# A nanobody against a SUEL-type lectin domain: notes on the interface

## The starting design and how it sat

The target was a SUEL-type lectin domain-containing protein from Poeciliinae, and the chain modelled may be just one domain of it. The binder was a nanobody (VHH). Residues are numbered straight along each chain as shown, not by an antibody scheme.

Target sequence: SSPTIRSVVACEESMAGLVCAENEPITVISATYGRSDQTTCSNGIPDDQTKNTDCAMKTNLVVQRIRRCEGQFLCPVFVSSSVFGDPCVGTYKYLEVKYICECE

Starting nanobody: EVQLVESGGGLVQAGGSLRLFCAASGFTISNDLMAWLRQAPGKRREWVALINNGGTAQYADSVKDRFTISRDNAKNTVSLQMNSLKPEDTAIYFCARVNESNEILWGQGTQVTVSS

A model of the two together, with the target as the first chain:
Amino acid sequence: SSPTIRSVVACEESMAGLVCAENEPITVISATYGRSDQTTCSNGIPDDQTKNTDCAMKTNLVVQRIRRCEGQFLCPVFVSSSVFGDPCVGTYKYLEVKYICECE
Amino acid sequence: EVQLVESGGGLVQAGGSLRLFCAASGFTISNDLMAWLRQAPGKRREWVALINNGGTAQYADSVKDRFTISRDNAKNTVSLQMNSLKPEDTAIYFCARVNESNEILWGQGTQVTVSS
């Protein structure tokens, strides 16, 4: 059967945790860094930092940074503009990663 | 020196509850990804729950809505509340820390046995 696509969202200055079973290595499908809605990662964040929802960056650079997790079963990714670049200064951003776990 | 120590395991009847604790010493967990994994007899170790440094949790489908992972950075501990336990939850439960360098520190494990 087809592997299940998993998704993780992590807010600015936290770690995204990609996780599979010990013998099912991670394969990254896509990754987006920015903001595409007002509610994700908004708890305790001023409204003026969540209003810009045209702040979504999905580039090879973001995916390429996440691909260091491929072949591992438990992989942290630190979420920061210092890692990915800043597509929109002043907006509180987040990372969304889609990945699969495959038995080998 | 640097270690994770689990506690709170034991024998419980199906439908019951247990709370596991993981205490870290020799380092602070504030910036780390913390996780619980489990290994049933004759099975491979499987992921159960994880919680990032910001407090966001993820759960395996088999335990979602029954288990809750929490962290207390001030006490340097992580806990796992396990409700509505089933015999298939019987396993050794391990606490793990993953740092920014992708280095994994494992605890020794605590046995949970769920009787029918």

The effects on binding described here all come from a computed interface score, and the structures are models too; nothing was measured in a laboratory.

In the starting model, the nanobody's framework and CDR2 lay along one stretch of the target. Binder R45 sat against target E22, while W47 and L50 both rested on target V19. Three polar CDR2 side chains, N52, N53 and Q58, hydrogen-bonded to the target's backbone, the first two at M15 and the third at G17. N53 also touched S14.

CDR3 covered a second stretch. Binder V98 lay on target L74 and P76, E100 on M15, and I104 on L74. N102 hydrogen-bonded to Q72 and touched P76. Framework residue W106 sat against F73.

Each candidate below carried one edit to the parent sequence, meaning the best design up to that point.

## CDR3 beside L74 and P76

The first candidate carried V98→A. In CDR3, V98 had used its nonpolar side chain to cover target L74 and P76. With alanine there, the modelled interface improved, and A98 entered the parent sequence. The smaller side chain kept P76 but let go of L74. Elsewhere, the backbone of R45 gained a hydrogen bond to E22, and E100 reached F78. Those gains may have outweighed the lost contact, though the model doesn't settle it.

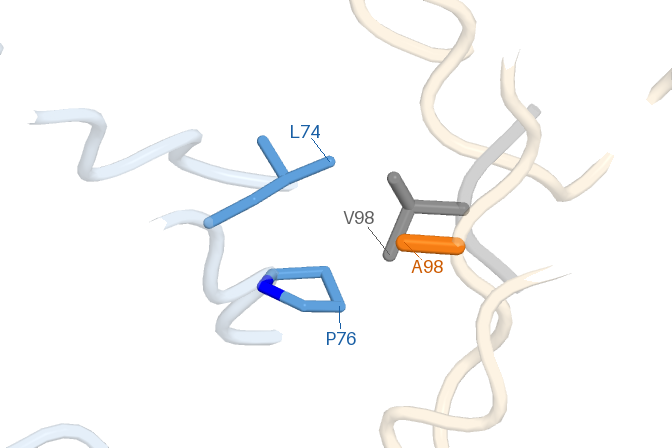
Close-up of V98→A with target residues L74 and P76; the old side chain is gray, the new one orange and the target's residues blue. Here and below, any dashes link polar atoms that lie close in one sampled model; some don't hold up in repeat predictions, and the text doesn't count them.

Next along CDR3 came N99→T. N99 made only a slight contact with target P76. The modelled interface stayed about the same, so N99 remained. T99 grazed M15 and P76, N102 picked up a hydrogen bond to Q72, and L33 lost its contact with P76. A side chain at the margin of the interface probably had little influence either way.

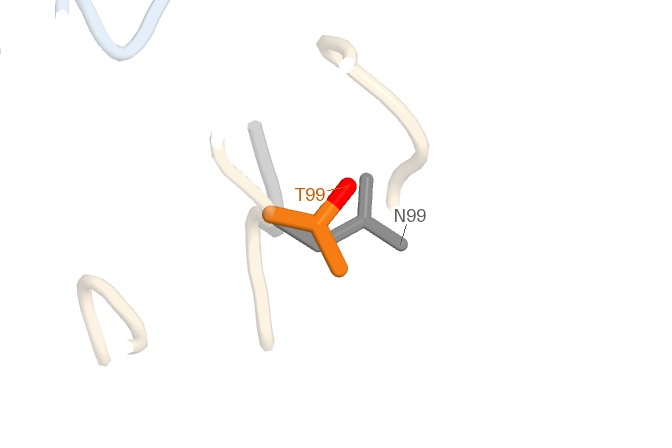
Close-up of N99→T, where no target residue is close enough to be drawn.

## CDR2 beside V8, G17 and Y99

The edit Q58→R fell in CDR2, where Q58 in the parent sequence only lightly touched target V8, G17 and V19. This candidate's modelled interface improved, and R58 was carried forward. Arginine lay against V8 and hydrogen-bonded both to the backbone of G17 and to Y99, while N102 gained a hydrogen bond to Q72. The longer side chain, with more hydrogen-bonding capacity, likely explains much of the gain.

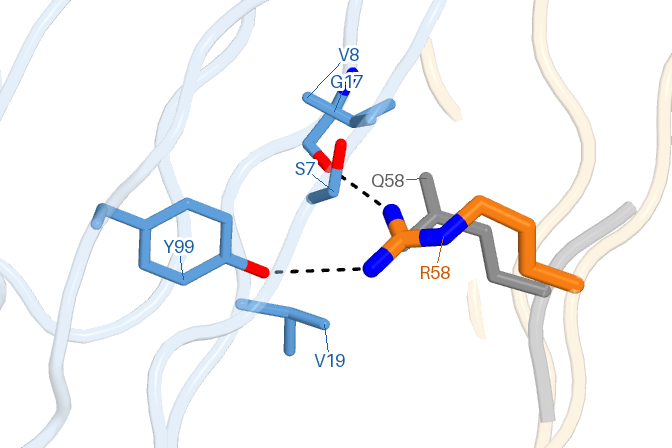
Close-up of Q58→R with target residues S7, V8, G17, V19 and Y99.

The same position was then edited again, R58→N, putting a short polar side chain where arginine had held V8, G17 and Y99. The modelled interface deteriorated, and R58 stayed. N58 kept no steady contact with the target. Asparagine is polar too, so the shortfall was probably one of length.

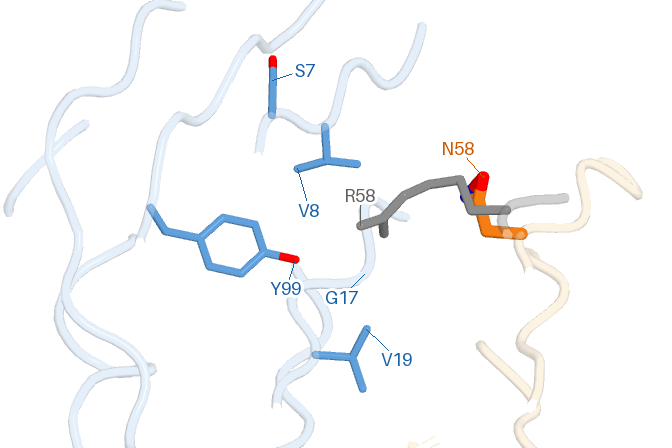
Close-up of R58→N with target residues S7, V8, G17, V19 and Y99.

## CDR1 and CDR3 around P76

L33→F moved the work to CDR1. L33 was a nonpolar residue resting on target G17 and P76. A steep deterioration of the modelled interface followed, and leucine was kept. F33 still touched G17 and P76 and added M15, but three contacts disappeared elsewhere: R58 with Y99, E100 with F78, and N102 with Q72. The bulkier aromatic ring may have been too large for the space, disturbing its neighbours.

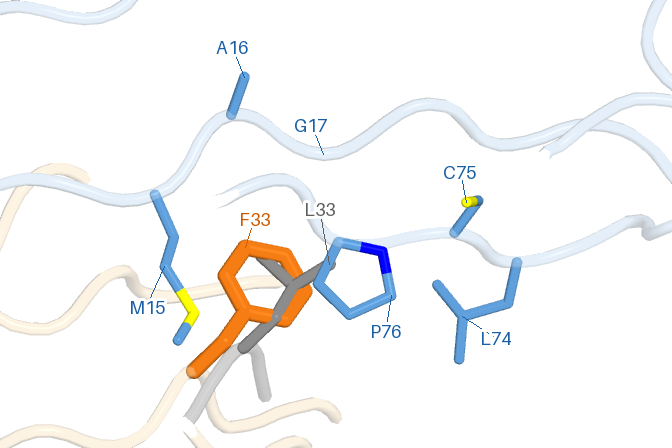
Close-up of L33→F with target residues M15, A16, G17, L74, C75 and P76.

N99→T was tried once more, now with R58 in the parent sequence. N99 was lightly touching target M15 and P76. Again the modelled interface was about level with the parent's, and N99 stayed. T99 kept only a slight contact with P76; N102 gained a hydrogen bond to R68, and L33 lost G17. The second result agreed with the first: this position seemed to matter little.

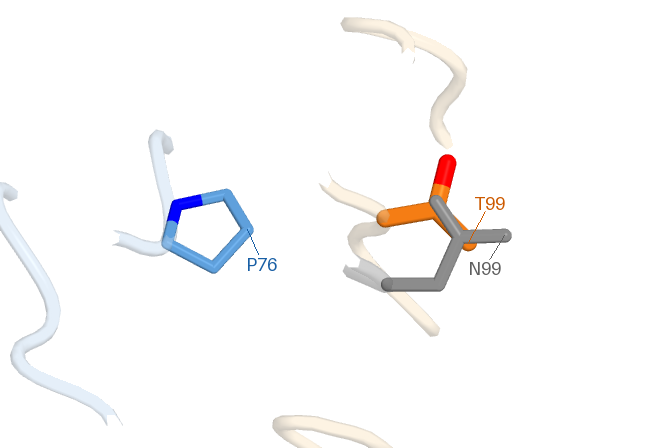
Close-up of N99→T in the later parent sequence, with target residue P76.

In A98→M, a long, flexible nonpolar side chain replaced the small alanine lying on target P76. The modelled interface held steady without gaining, so A98 was retained. M98 covered both L74 and P76, and binder L37 and W106 also reached L74. N102 exchanged its hydrogen bond to Q72 for one to R68, and L33 lost G17. Added nonpolar contact evidently wasn't enough by itself to raise the prediction.

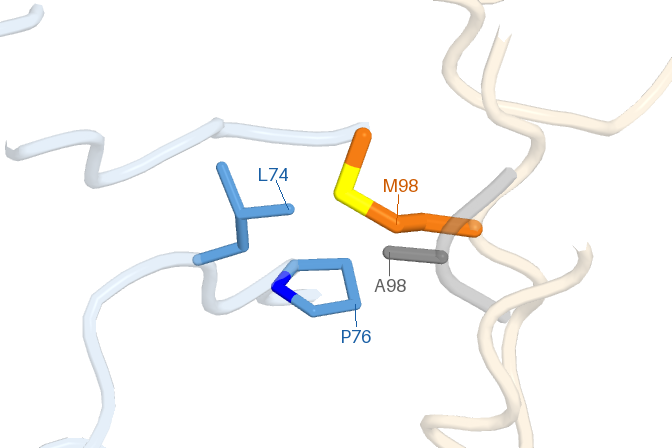
Close-up of A98→M with target residues L74 and P76.

D32→E lengthened an acidic CDR1 side chain that had no steady contact with the target. The modelled interface improved, and E32 joined the parent sequence. E32 had no steady contact either. The changes lay elsewhere: L50 reached G17, E100 moved from F78 to R68, and N102 hydrogen-bonded to the backbone of R68 instead of to Q72. Any benefit was therefore indirect, and the contacts don't show how it arose.

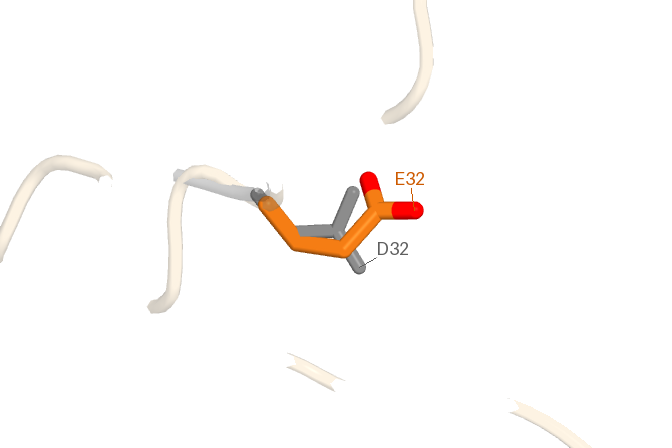
Close-up of D32→E, where no target residue is close enough to be drawn.

## L33 and I104 against the target's nonpolar surface

L33→E placed a negative charge where leucine touched target G17 and P76. The modelled interface deteriorated severely, and L33 was kept. The model no longer placed the nanobody on the target with any confidence, so there were no new contacts to read. A charged side chain probably paid a high price for being buried against a nonpolar surface.

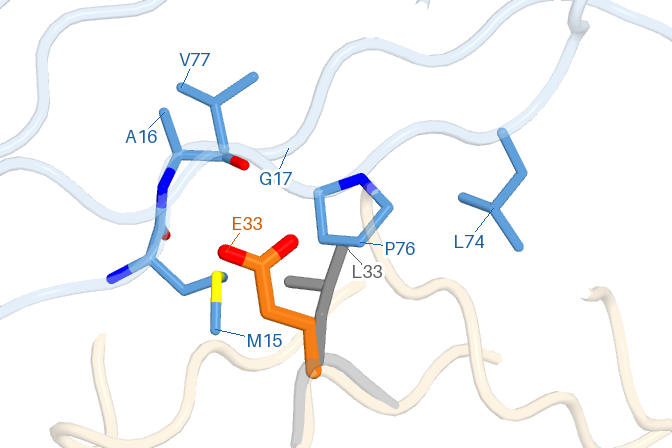
Close-up of L33→E, with the variant laid onto the earlier design's pose and target residues M15, A16, G17, L74, P76 and V77 drawn.

A gentler edit at the same place, L33→I, kept both the nonpolar character and the size of the side chain that touched G17 and P76. Even so, the modelled interface deteriorated, though less than with phenylalanine or glutamate, and leucine stayed. I33 touched M15, A16 and P76 but not G17. A35 gained L74, while N53 and E100 gained M15. Isoleucine branches differently from leucine, and that difference in shape may have mattered more than the number of contacts.

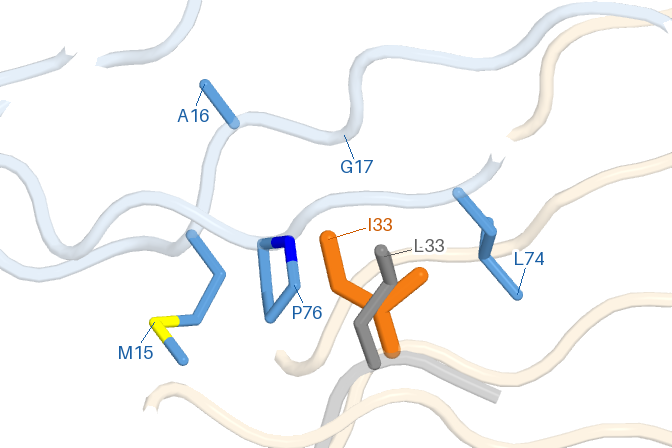
Close-up of L33→I with target residues M15, A16, G17, L74 and P76.

I104→K changed a nonpolar CDR3 residue that lay on target F73. The modelled interface deteriorated, and I104 remained. K104 hydrogen-bonded to Q72 and to the backbone of L74, and also lay against L74, but it gave up F73. L50 lost G17, and N102 lost its hydrogen bond to the backbone of R68. The new polar contacts apparently didn't repay the loss of a nonpolar side chain beside F73.

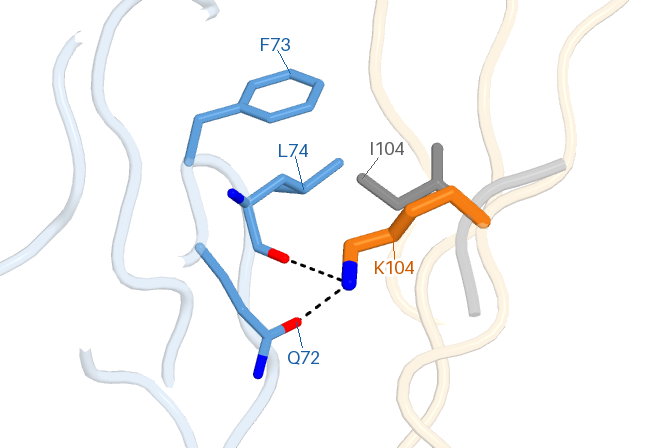
Close-up of I104→K with target residues Q72, F73 and L74.

L33→K tested a positive charge against target G17 and P76. Here too the modelled interface collapsed, and the parent sequence was unchanged. As with glutamate, the nanobody could not be placed confidently. Since both signs of charge failed so heavily in the prediction, the likely problem was charge itself in a nonpolar setting.

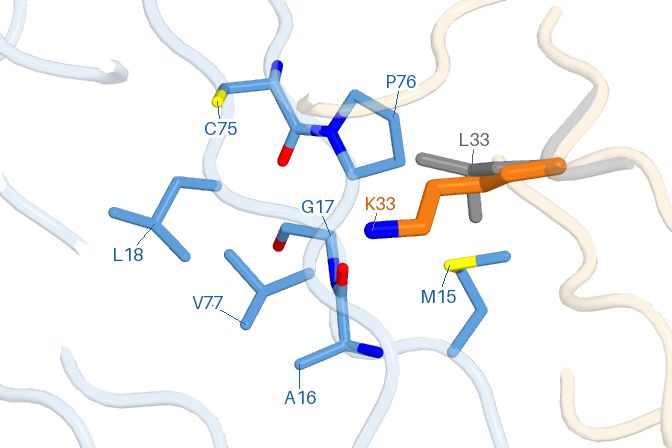
Close-up of L33→K, with the variant laid onto the earlier design's pose and target residues M15, A16, G17, L18, C75, P76 and V77 drawn.

## CDR3 and CDR2 from S14 to F78

E100→Q removed a negative charge from CDR3 while keeping nearly the same size. E100 had lain against target R68 and hydrogen-bonded to the backbone of F78. The modelled interface deteriorated, and E100 stayed. Q100 touched M15 and F78 instead, leaving R68. R45 lost its salt bridge with E22 but gained a backbone hydrogen bond to it; R44 reached A21 and E22; L33 lost G17, and A98 lost L74. Losing the negative charge near positively charged R68 probably contributed.

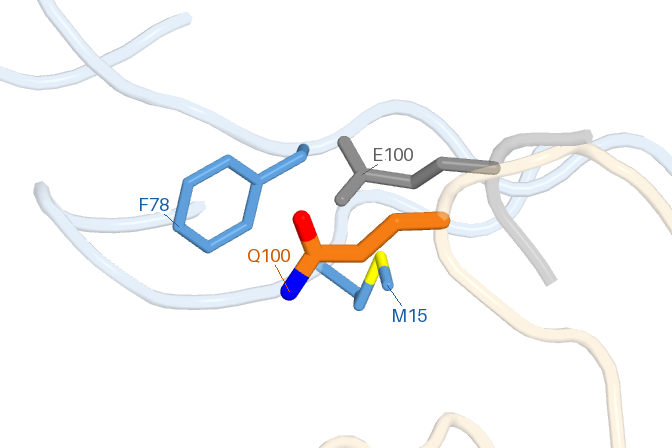
Close-up of E100→Q, with the old binder laid onto the new pose and target residues M15 and F78 drawn.

I104→L exchanged one nonpolar side chain for another of equal size, at the residue lying on target F73. The modelled interface was essentially unchanged, and isoleucine was kept. L104 touched F73 just as I104 had, which fits a position where nonpolar character counts for more than exact shape.

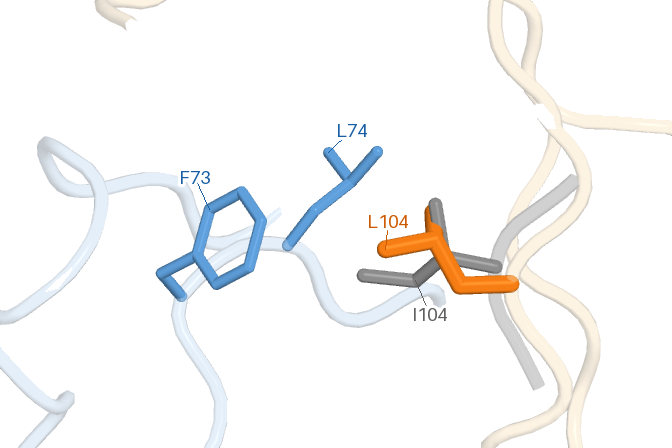
Close-up of I104→L with target residues F73 and L74.

G54→A added a single methyl group in CDR2, at a glycine with no steady contact with the target. The modelled interface improved, and A54 entered the parent sequence. Its only new contact was a slight one with S14. That seems too little to account for the result, although alanine is less flexible than glycine and may have steadied the loop.

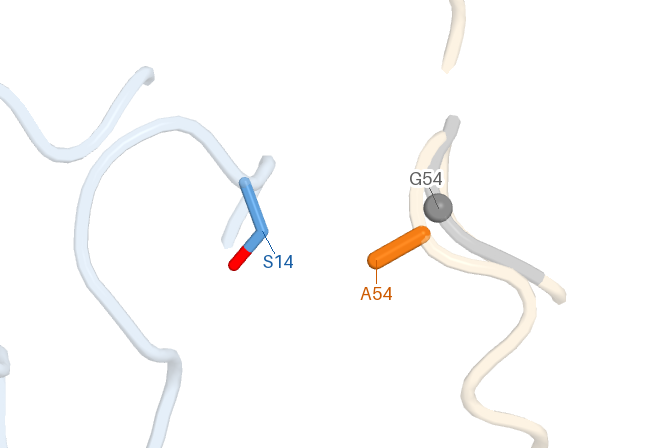
Close-up of G54→A with target residue S14.

N102→D gave CDR3 a negative charge where N102 had hydrogen-bonded to target R68, through both its side chain and its backbone, and lain against Q72. The modelled interface came out about even, and N102 stayed. D102 formed a salt bridge with R68, hydrogen-bonded to Q72 and still lay against it, but lost the bond to R68's backbone. The exchange of contacts probably balanced out.

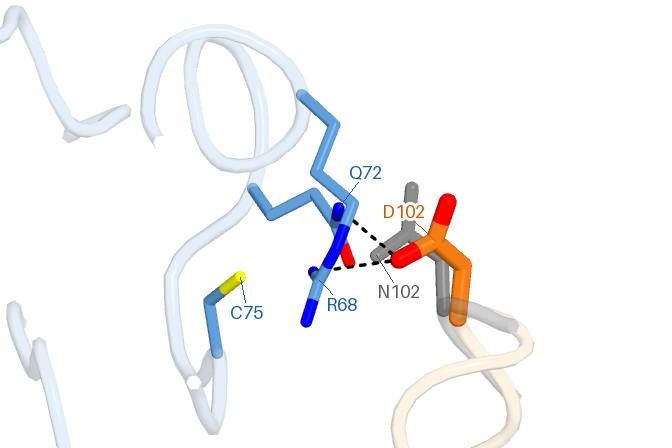
Close-up of N102→D with target residues R68, Q72 and C75.

E100→W replaced the acidic side chain, which by then formed a salt bridge with target R68 as well as a hydrogen bond to the backbone of F78, with a large aromatic one. The modelled interface deteriorated, and glutamate was retained. W100 covered M15, F78 and V83, and I104 gained L74. This broad nonpolar contact apparently didn't make up for the lost charge pairing with R68.

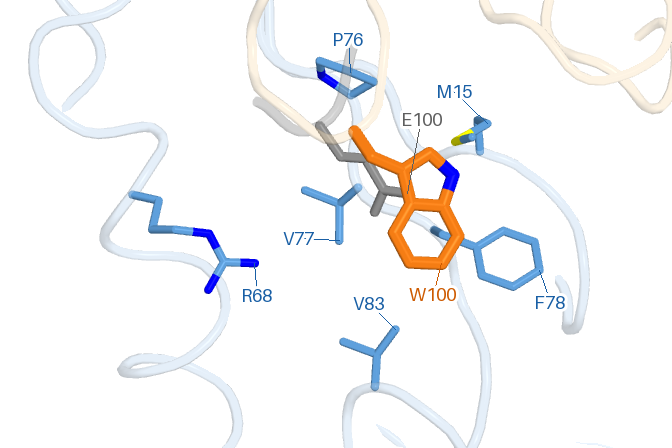
Close-up of E100→W with target residues M15, R68, P76, V77, F78 and V83.

A98→P returned to the CDR3 residue lying on target L74 and P76. The modelled interface improved, and P98 was carried forward. Proline touched the same two residues, and I104 gained L74. Because proline is more rigid than alanine, it may have helped hold CDR3 in a suitable shape, but the contacts alone don't prove that.

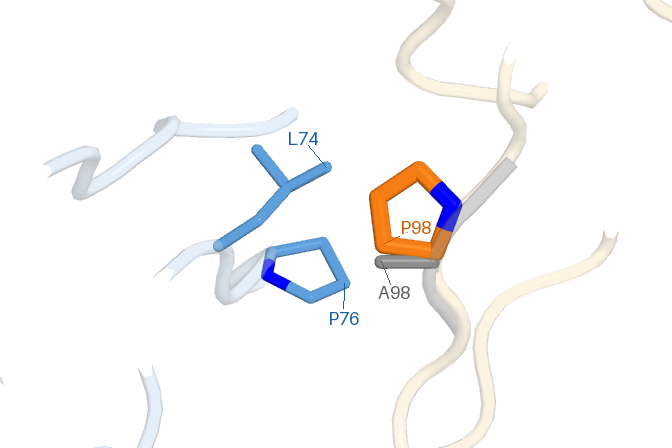
Close-up of A98→P with target residues L74 and P76.

## The final design

The last parent sequence was the best design overall. It differed from the start by E32, A54, R58 and P98, and its modelled interface was far better than the starting one.

Final nanobody: EVQLVESGGGLVQAGGSLRLFCAASGFTISNELMAWLRQAPGKRREWVALINNAGTARYADSVKDRFTISRDNAKNTVSLQMNSLKPEDTAIYFCARPNESNEILWGQGTQVTVSS

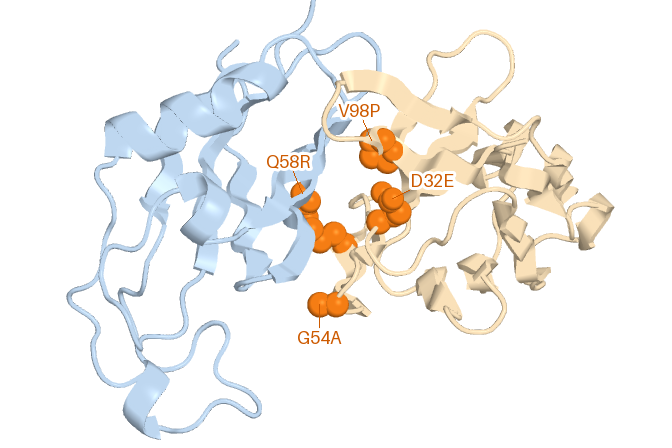
The whole final complex, with the target in pale blue, the binder in pale orange and the side chains that differ from the start as orange spheres.

## What this target wants from a binder

The predictions favor a nonpolar core flanked by well-placed polar and charged groups. At binder position 33, beside target M15, G17 and P76, leucine was preferred to everything tried: isoleucine cost something, while phenylalanine and either charge cost a great deal. Position 104, beside F73 and L74, was more forgiving. Isoleucine and leucine served equally well there, but lysine did not.

Position 58 favored a long side chain rich in hydrogen bonds. Arginine could reach V8, G17 and Y99, and shortening it to asparagine was costly. Position 100 favored glutamate near R68, since neither neutral glutamine nor bulky tryptophan matched it. Position 102 needed a polar side chain facing R68 and Q72, with asparagine and aspartate about equal.

At position 98, against L74 and P76, compact residues did best: alanine improved on valine, and proline on alanine. Methionine touched more of the target than alanine without any predicted benefit, a reminder that more contact isn't always better. Position 99 tolerated either asparagine or threonine.

The gains from E32 and A54 are the hardest to generalize, because neither side chain made a substantial contact with the target. The final model also relied on R44 and R45 beside E24 and E22, W47 and L50 on V19, N52 and N53 at the backbone around M15, and W106 on F73. None of these was varied, so their importance is inferred from contacts alone.

For a new binder, the predictions favor keeping charge away from the G17 and P76 surface, avoiding oversized side chains there, and preserving the acidic partner for R68.